Reshaping a nanobody against a Gfo/Idh/MocA family protein

The starting design is a nanobody modelled against a Gfo/Idh/MocA family protein from Alphaproteobacteria, possibly just one domain of it.

Target: MTTWGLIGASTIAAEHMIGAFRSNGGQITSVLSADAERAERYAEAHGITRGMTSLEEMLADPGLDAVYISTTNEKHFAQAMAAIAAGKHVLCEKPLATTIGDA

Starting nanobody: QVQLVESGGGLVQTGGSLRLSCAASGRTSSISRIGWFRQAPGKEREFVSSINWSRGRTFYANSVKGRFTISRDNAKNTVYLQMNSLKAEDTAVYYCAALDSKYYFARPAEDYNYWGQGTQVTVSS

Co-folded model of the target and the binder:
Amino acid sequence: MTTWGLIGASTIAAEHMIGAFRSNGGQITSVLSADAERAERYAEAHGITRGMTSLEEMLADPGLDAVYISTTNEKHFAQAMAAIAAGKHVLCEKPLATTIGDA
Amino acid sequence: QVQLVESGGGLVQTGGSLRLSCAASGRTSSISRIGWFRQAPGKEREFVSSINWSRGRTFYANSVKGRFTISRDNAKNTVYLQMNSLKAEDTAVYYCAALDSKYYFARPAEDYNYWGQGTQVTVSS
Repeated sequence: MTTWGLIGASTIAAEHMIGAFRSNGGQITSVLSADAERAERYAEAHGITRGMTSLEEMLADPGLDAVYISTTNEKHFAQAMAAIAAGKHVLCEKPLATTIGDA
Repeated sequence: QVQLVESGGGLVQTGGSLRLSCAASGRTSSISRIGWFRQAPGKEREFVSSINWSRGRTFYANSVKGRFTISRDNAKNTVYLQMNSLKAEDTAVYYCAALDSKYYFARPAEDYNYWGQGTQVTVSS
């Protein structure tokens, strides 16, 4: 059972990935957005346990296994590096692609 | 640094109504949400409802949706839980809790930073 955090409250990519994670027996316990209201609405709408704005607090959760990054390209690298440093598995959204990277 | 005081609990018959109040004081500017939780004997504390402090957006557990209404009075720094169509399974100690700005939405009780003392609600047939 993989516990996922969503870095980015993306409508298009996350609609596909939320279903995929859950279909494979995973659970999604947090979503991160720089906009607090967006994080709140997204967590409510998709049955996600927590909506938050701090990447550091998300990555500090010892119960978190993996993150899916769907923010803008400029943020992907820094977010991925922070997640790797915290010992989390990372899956990044590819621009305009429906291809899921190796988890 | 945030104090929460519940009131309005009591004994009520099945099908009846109660209104709980949660008065917040202290550094209320740090509050992102106020939530209501309840704990029946021998059970874990469970989420009931929450309301966004500044914008008033509400959320309800499925077990109370349609029967309970959470609301806020900005002028009084007070959150209310109107409980209608009460059932025996609603019997519990009800707690008001405040979520600090770390999370803007959270369901688990352990994420909430400040807690009231609790108020007993007993529903009898």

Residues are numbered sequentially along each chain, without an antibody numbering scheme. All structures here are computed, so read every effect on binding as a prediction, not a measurement.

The nanobody's CDR1 and CDR2 loops face an acidic target helix: Arg33, Arg55 and Arg57 form salt bridges among its Glu37, Glu40 and Glu44. CDR3 runs alongside a target strand, with backbone hydrogen bonds from Tyr104 and Phe105 to the target's Gly51, and from Arg107 to Thr49 in the adjoining loop. The binder's Lys102 and Asp111 pair with the target's Glu57 and Arg50, respectively.

1. Evaluate p.Pro108Asn: is the predicted binder better, worse or equivalent? Result: better. This CDR3 position rests against the target's Thr49 before and after, and the binder's Arg107 now packs there too. Removing proline's rigid ring may let the loop settle closer. This variant becomes the working design.

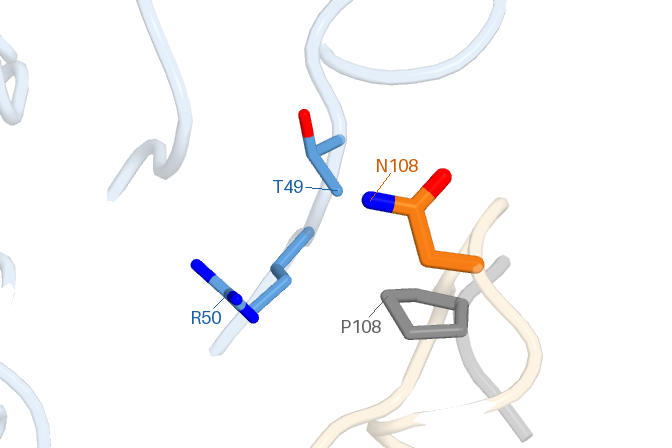
The p.Pro108Asn swap beside target Thr49 and Arg50, with the old side chain gray, the new one orange and target residues blue. Here and below, any dashes link polar atoms that lie close in one sampled model; the discussion ignores those that don't recur across predictions.

2. Could p.Lys102Glu with p.Phe105Tyr give a tighter hold on the target? Result: no, a far looser hold is predicted. The variant has no reliable placement. Lys102 pairs with the target's Glu57, so reversing its charge plausibly brings repulsion, but Phe105, which lies against the acidic helix, changes too.

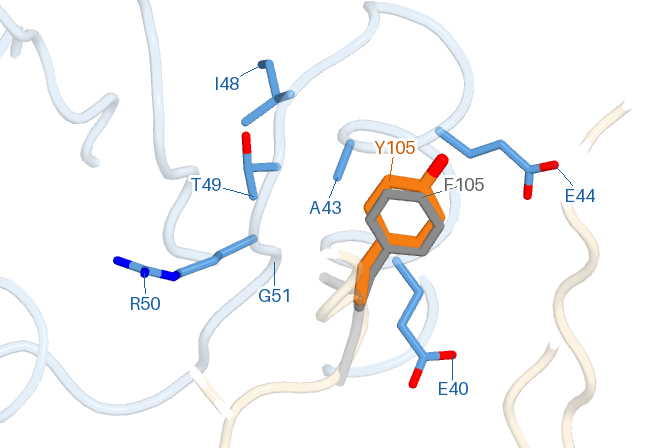
The p.Phe105Tyr swap with target Glu40, Ala43, Glu44 and Gly51.

3. How does p.Arg57Ser look for predicted binding? Result: poor; it deteriorates. In CDR2, arginine lies along the target's Glu40 and Arg41 and forms a salt bridge with Glu44. Serine only grazes Glu40, probably lacking both the reach and the charge.

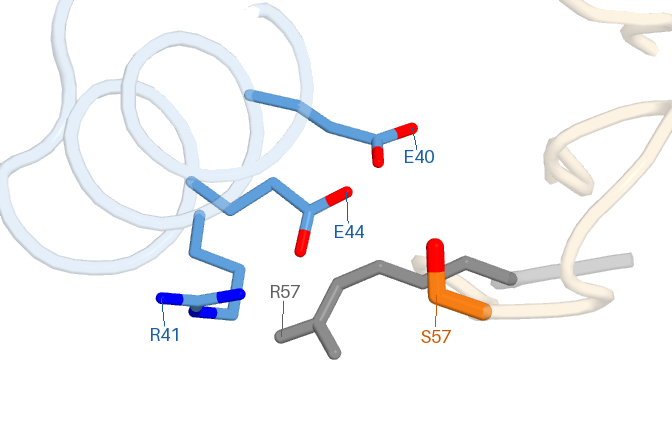
The p.Arg57Ser swap with target Glu40, Arg41 and Glu44.

4. Evaluate p.Tyr104Phe with p.Asp111Tyr: better, worse or equivalent in the model? Result: much worse, with no dependable pose. One swap strips the hydroxyl from a ring touching the target's Ala36 and Thr53; the other removes the acid paired with its Arg50. Either could be responsible.

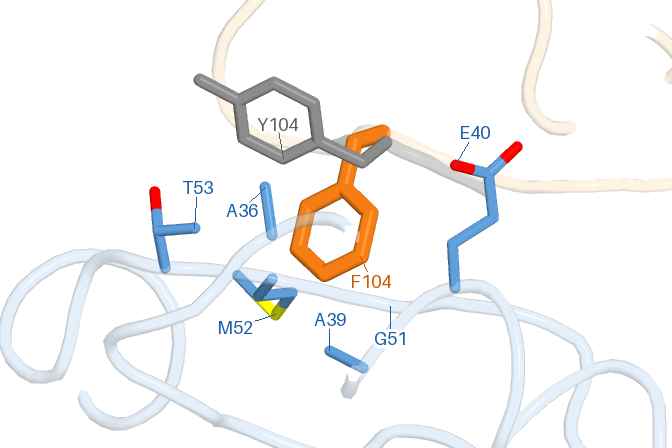
The p.Tyr104Phe swap with target Ala36, Gly51 and Thr53.

5. Could p.Arg55Tyr with p.Phe105Tyr tighten the hold? Result: yes, a much tighter hold is predicted. Where Arg55 packs on the target's Glu37, Tyr55 packs on Glu37 and Glu40, hydrogen bonding to the former's backbone and to the latter. Tyr105 keeps phenylalanine's contacts with target Glu40, Ala43, Glu44 and Gly51. The binder's Arg57 moves its salt bridge from Glu44 to Glu37, coming near the like-charged Arg41, and its Asn52 eases off Glu40. The new bonds suggest a role for Tyr55, though neither swap is tested alone. Both enter the working design, and this tolerance of Tyr105 casts suspicion on Glu102 in variant 2.

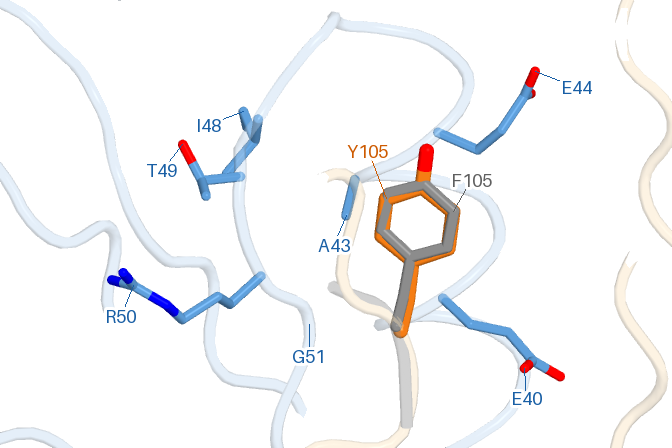
The p.Phe105Tyr swap amid target Glu40, Ala43, Glu44 and Gly51.

6. How do p.Arg33Asp and p.Tyr103Trp look together? Result: very poor; predicted binding deteriorates sharply, and the placement is uncertain. Aspartate replaces the salt bridge to the target's Glu40 with a like charge, while tryptophan may be too bulky where Tyr103 meets target Arg50 and Met52. Their effects cannot be separated.

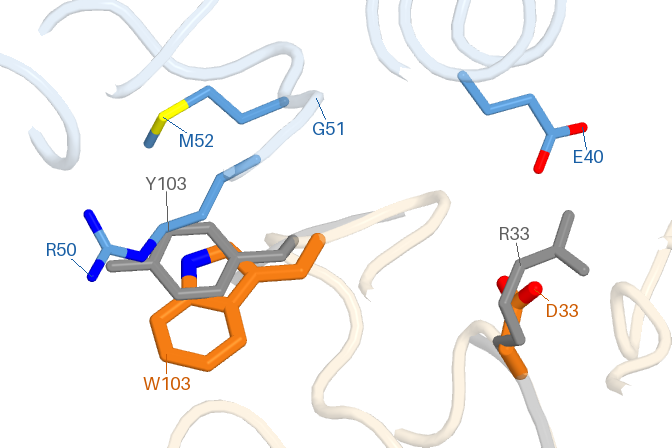
The p.Arg33Asp and p.Tyr103Trp swaps laid onto the earlier design's pose, with target Glu40, Arg50 and Met52.

7. Evaluate p.Arg33Ile with p.Tyr55Asn: is a better, worse or equivalent binder expected? Result: far worse, without a trustworthy pose. Isoleucine cannot form a salt bridge with the target's Glu40, and asparagine is probably too short to copy tyrosine's contacts with Glu37 and Glu40. Both swaps may weaken the grip on the helix.

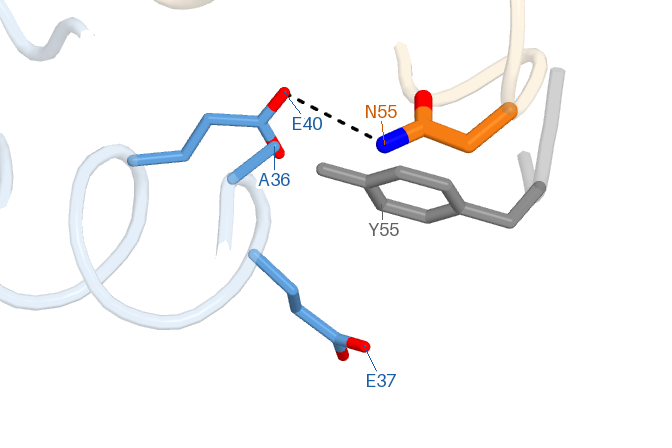
The p.Tyr55Asn swap with target Ala36, Glu37 and Glu40.

8. Could p.Asn108Glu strengthen the hold? Result: no, the modelled hold is far looser. Both side chains merely brush the target's Thr49, so the contacts do not explain the drop. Added negative charge near the binder's own Asp111 is one possible cause.

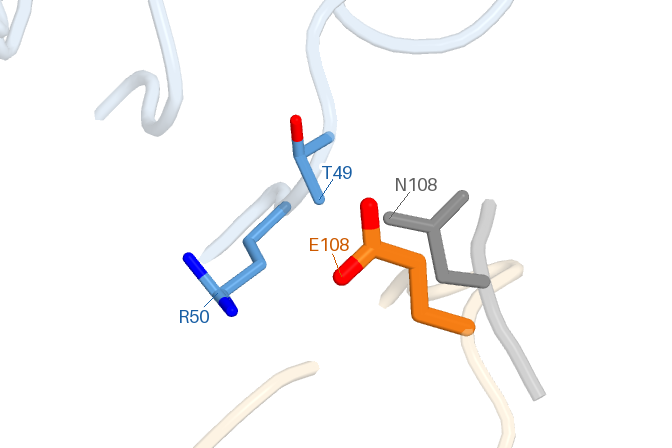
The p.Asn108Glu swap with target Thr49 and Arg50.

9. How does p.Asn52Asp look for binding? Result: very poor; predicted binding falls steeply and no convincing pose emerges. This CDR2 asparagine only skims the target's Glu40. Aspartate is almost the same size, so repulsion between the two acids is the likely trouble.

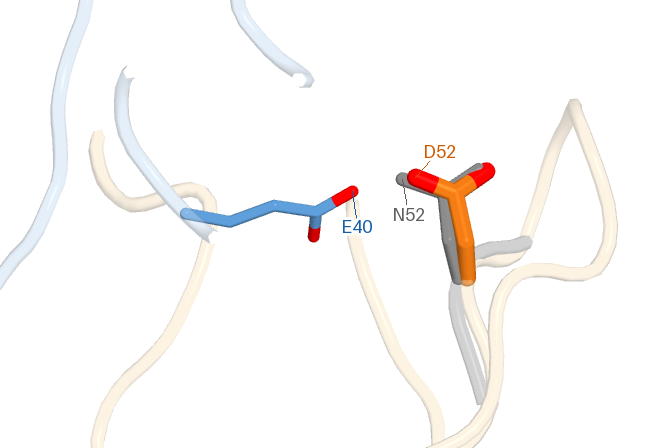
The p.Asn52Asp swap laid onto the earlier design's pose, with target Glu40.

10. Evaluate p.Tyr104His with p.Ala106Glu: better, worse or equivalent by prediction? Result: much worse. His104 keeps tyrosine's contacts, adding packing on the target's Glu40 and a hydrogen bond to Thr53. Glu106 forms a salt bridge with target Arg50, which alanine hardly reaches, and the binder's Asn52 regains Glu40. However, its Arg107 loses both packing and backbone bonding to Thr49, and its Arg57 stops packing on Glu40. Those losses may outweigh the gains.

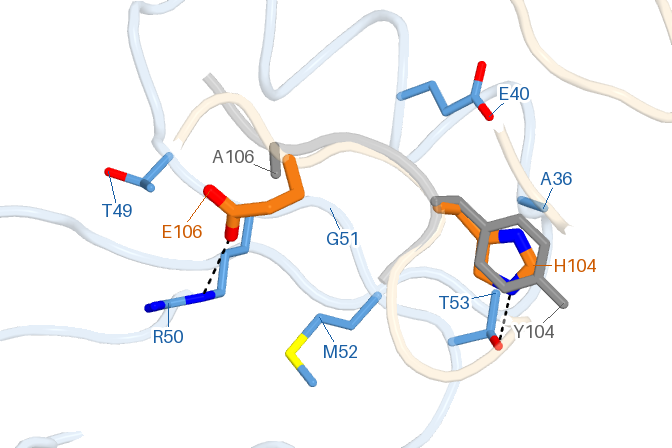
The p.Tyr104His and p.Ala106Glu swaps with target Ala36, Glu40, Thr49, Arg50 and Thr53.

11. Could p.Tyr105Leu give a firmer hold? Result: no, a far weaker one is expected, and the model cannot place the variant reliably. Tyrosine, like phenylalanine before it, lies against the target's Glu40, Ala43 and Glu44 while its backbone bonds to Gly51. Leucine is hydrophobic too, but this space between helix and strand seems to need a flat ring.

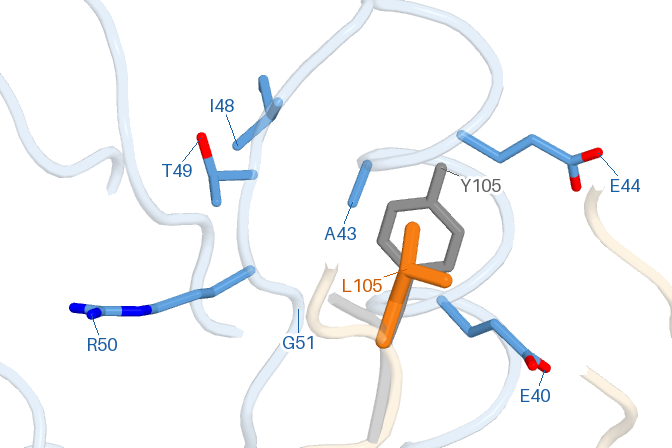
The p.Tyr105Leu swap with target Glu40, Ala43, Glu44 and Gly51.

12. How does p.Ser101Lys look for binding? Result: promising; predicted binding improves. Neither residue makes lasting contact with the target from this CDR3 position, so contacts offer no explanation. Distant attraction to the acidic surface is possible. Lys101 joins the working design.

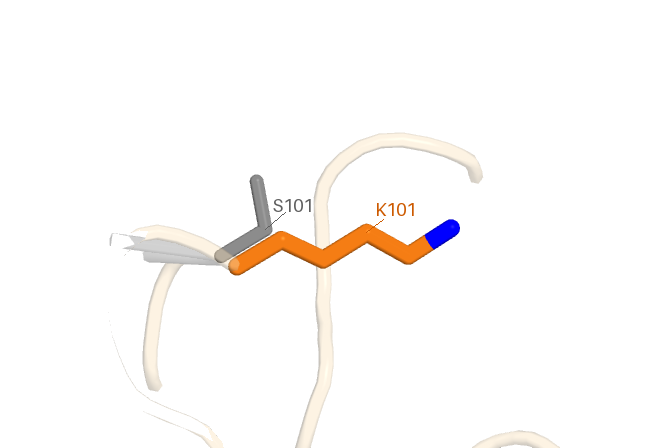
The p.Ser101Lys swap, with no target residue near enough to draw.

13. Evaluate p.Tyr105Leu with p.Asp111Gly: a better, worse or equivalent computed binder? Result: far worse, with an unsettled placement. The ring against the helix goes, as does the acid paired with the target's Arg50. Leucine alone already does comparable harm, so this says little about glycine.

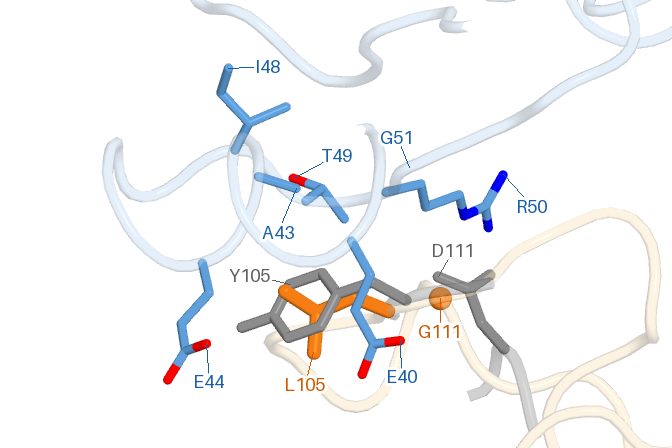
The p.Tyr105Leu and p.Asp111Gly swaps with target Glu40, Ala43, Glu44 and Arg50.

14. Could p.Tyr103Ile tighten the hold? Result: no, the predicted hold is much looser. Tyrosine spans Arg50 and Met52 on the target's strand, whereas isoleucine keeps only Arg50. The shorter, branched side chain apparently cannot cover both.

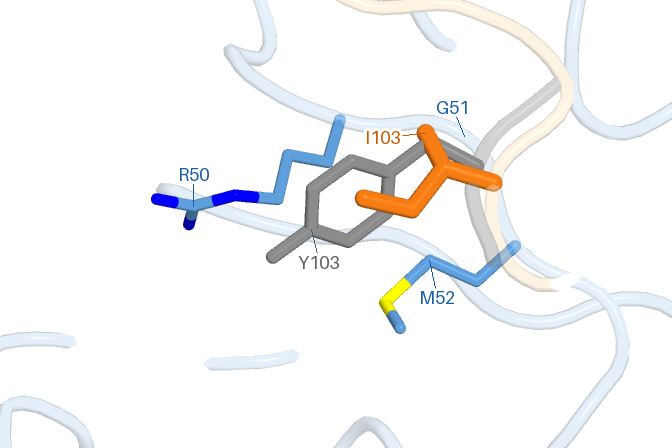
The p.Tyr103Ile swap with target Arg50, Gly51 and Met52.

15. How does p.Tyr103His look? Result: very poor; modelled binding deteriorates greatly. Histidine gives up the target's Arg50 and makes only glancing contact with Gly51 and Met52, while the binder's Tyr55 loses its hydrogen bond to the Glu37 backbone. A smaller, more polar ring seems insufficient here.

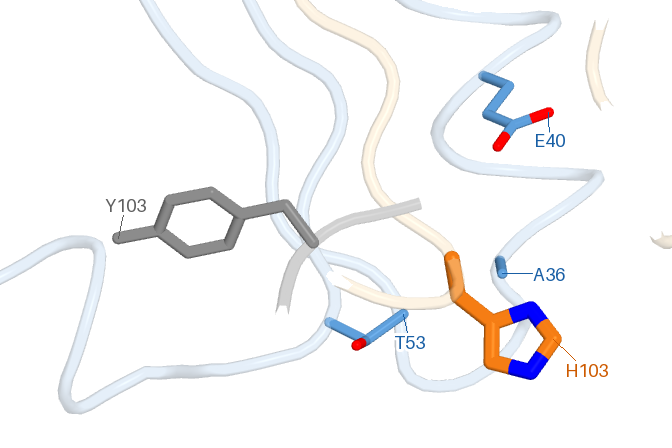
The p.Tyr103His swap, with the old binder laid onto the new pose and target Ala36, Glu40 and Thr53 drawn.

16. Evaluate p.Tyr55Ser with p.Asn108Asp: better, worse or equivalent in prediction? Result: much worse. Serine loses tyrosine's contacts with the target's Glu37 and Glu40. The binder's Arg57 loses its Glu37 salt bridge, although its Asn52 packs on Glu40 again. Asp108, like asparagine, just brushes target Thr49. The missing ring is a plausible cause, but an acid at 108 is also costly in variant 8.

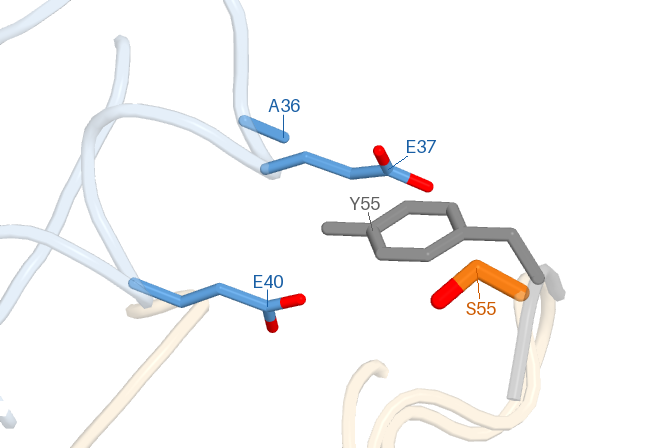
The p.Tyr55Ser swap with target Ala36, Glu37 and Glu40.

17. Could p.Arg107Ile improve the hold? Result: no, a looser hold is predicted. Arginine packs on the target's Gly47 and Thr49 and bonds to Thr49 through its backbone; isoleucine keeps only a faint touch on Thr49. Branching close to the backbone may disturb that pairing.

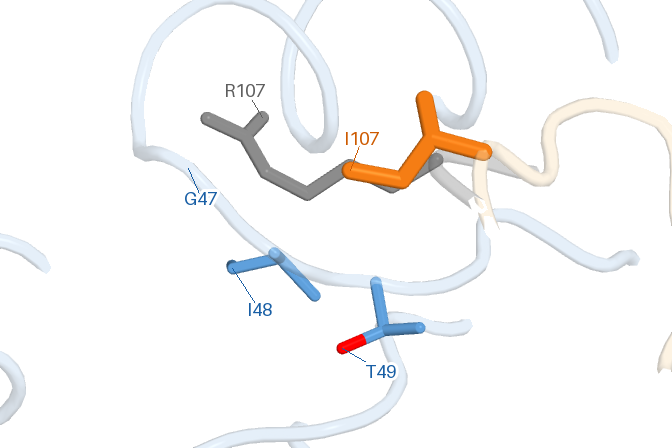
The p.Arg107Ile swap with target Gly47, Ile48 and Thr49.

The best design is variant 12, carrying p.Arg55Tyr, p.Ser101Lys, p.Phe105Tyr and p.Pro108Asn. It is predicted to bind far better than the start, with a confidently modelled interface in which the binder's Phe59 also packs on target Glu40 and Glu44.

Final nanobody: QVQLVESGGGLVQTGGSLRLSCAASGRTSSISRIGWFRQAPGKEREFVSSINWSYGRTFYANSVKGRFTISRDNAKNTVYLQMNSLKAEDTAVYYCAALDKKYYYARNAEDYNYWGQGTQVTVSS

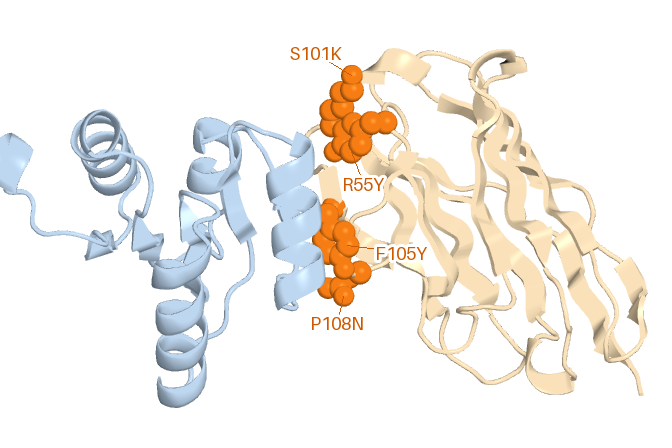
The whole final complex, with the target pale blue, the binder pale orange and side chains that differ from the start as orange spheres.

The predictions favor a binder that holds the target's acidic helix and neighboring strand together. Against the helix, they favor a long, positive Arg57, an uncharged Asn52 and an aromatic ring at 105. Tyr55 and Arg33 also suit this surface, though they are tested only in paired swaps.

Along the strand and adjoining loop, they favor Tyr103 spanning target Arg50 and Met52, and backbone hydrogen bonds from binder positions 104, 105 and 107, with arginine preferred over isoleucine at 107. Lys102, Tyr104 and Asp111 are sensible to keep, although their individual contributions remain unresolved. At the edges, Asn108 and Lys101 are favored.

The predictions argue against shrinking the rings at 103 and 105 and against adding acids: every variant that introduces one fares far worse, even when it gains a salt bridge.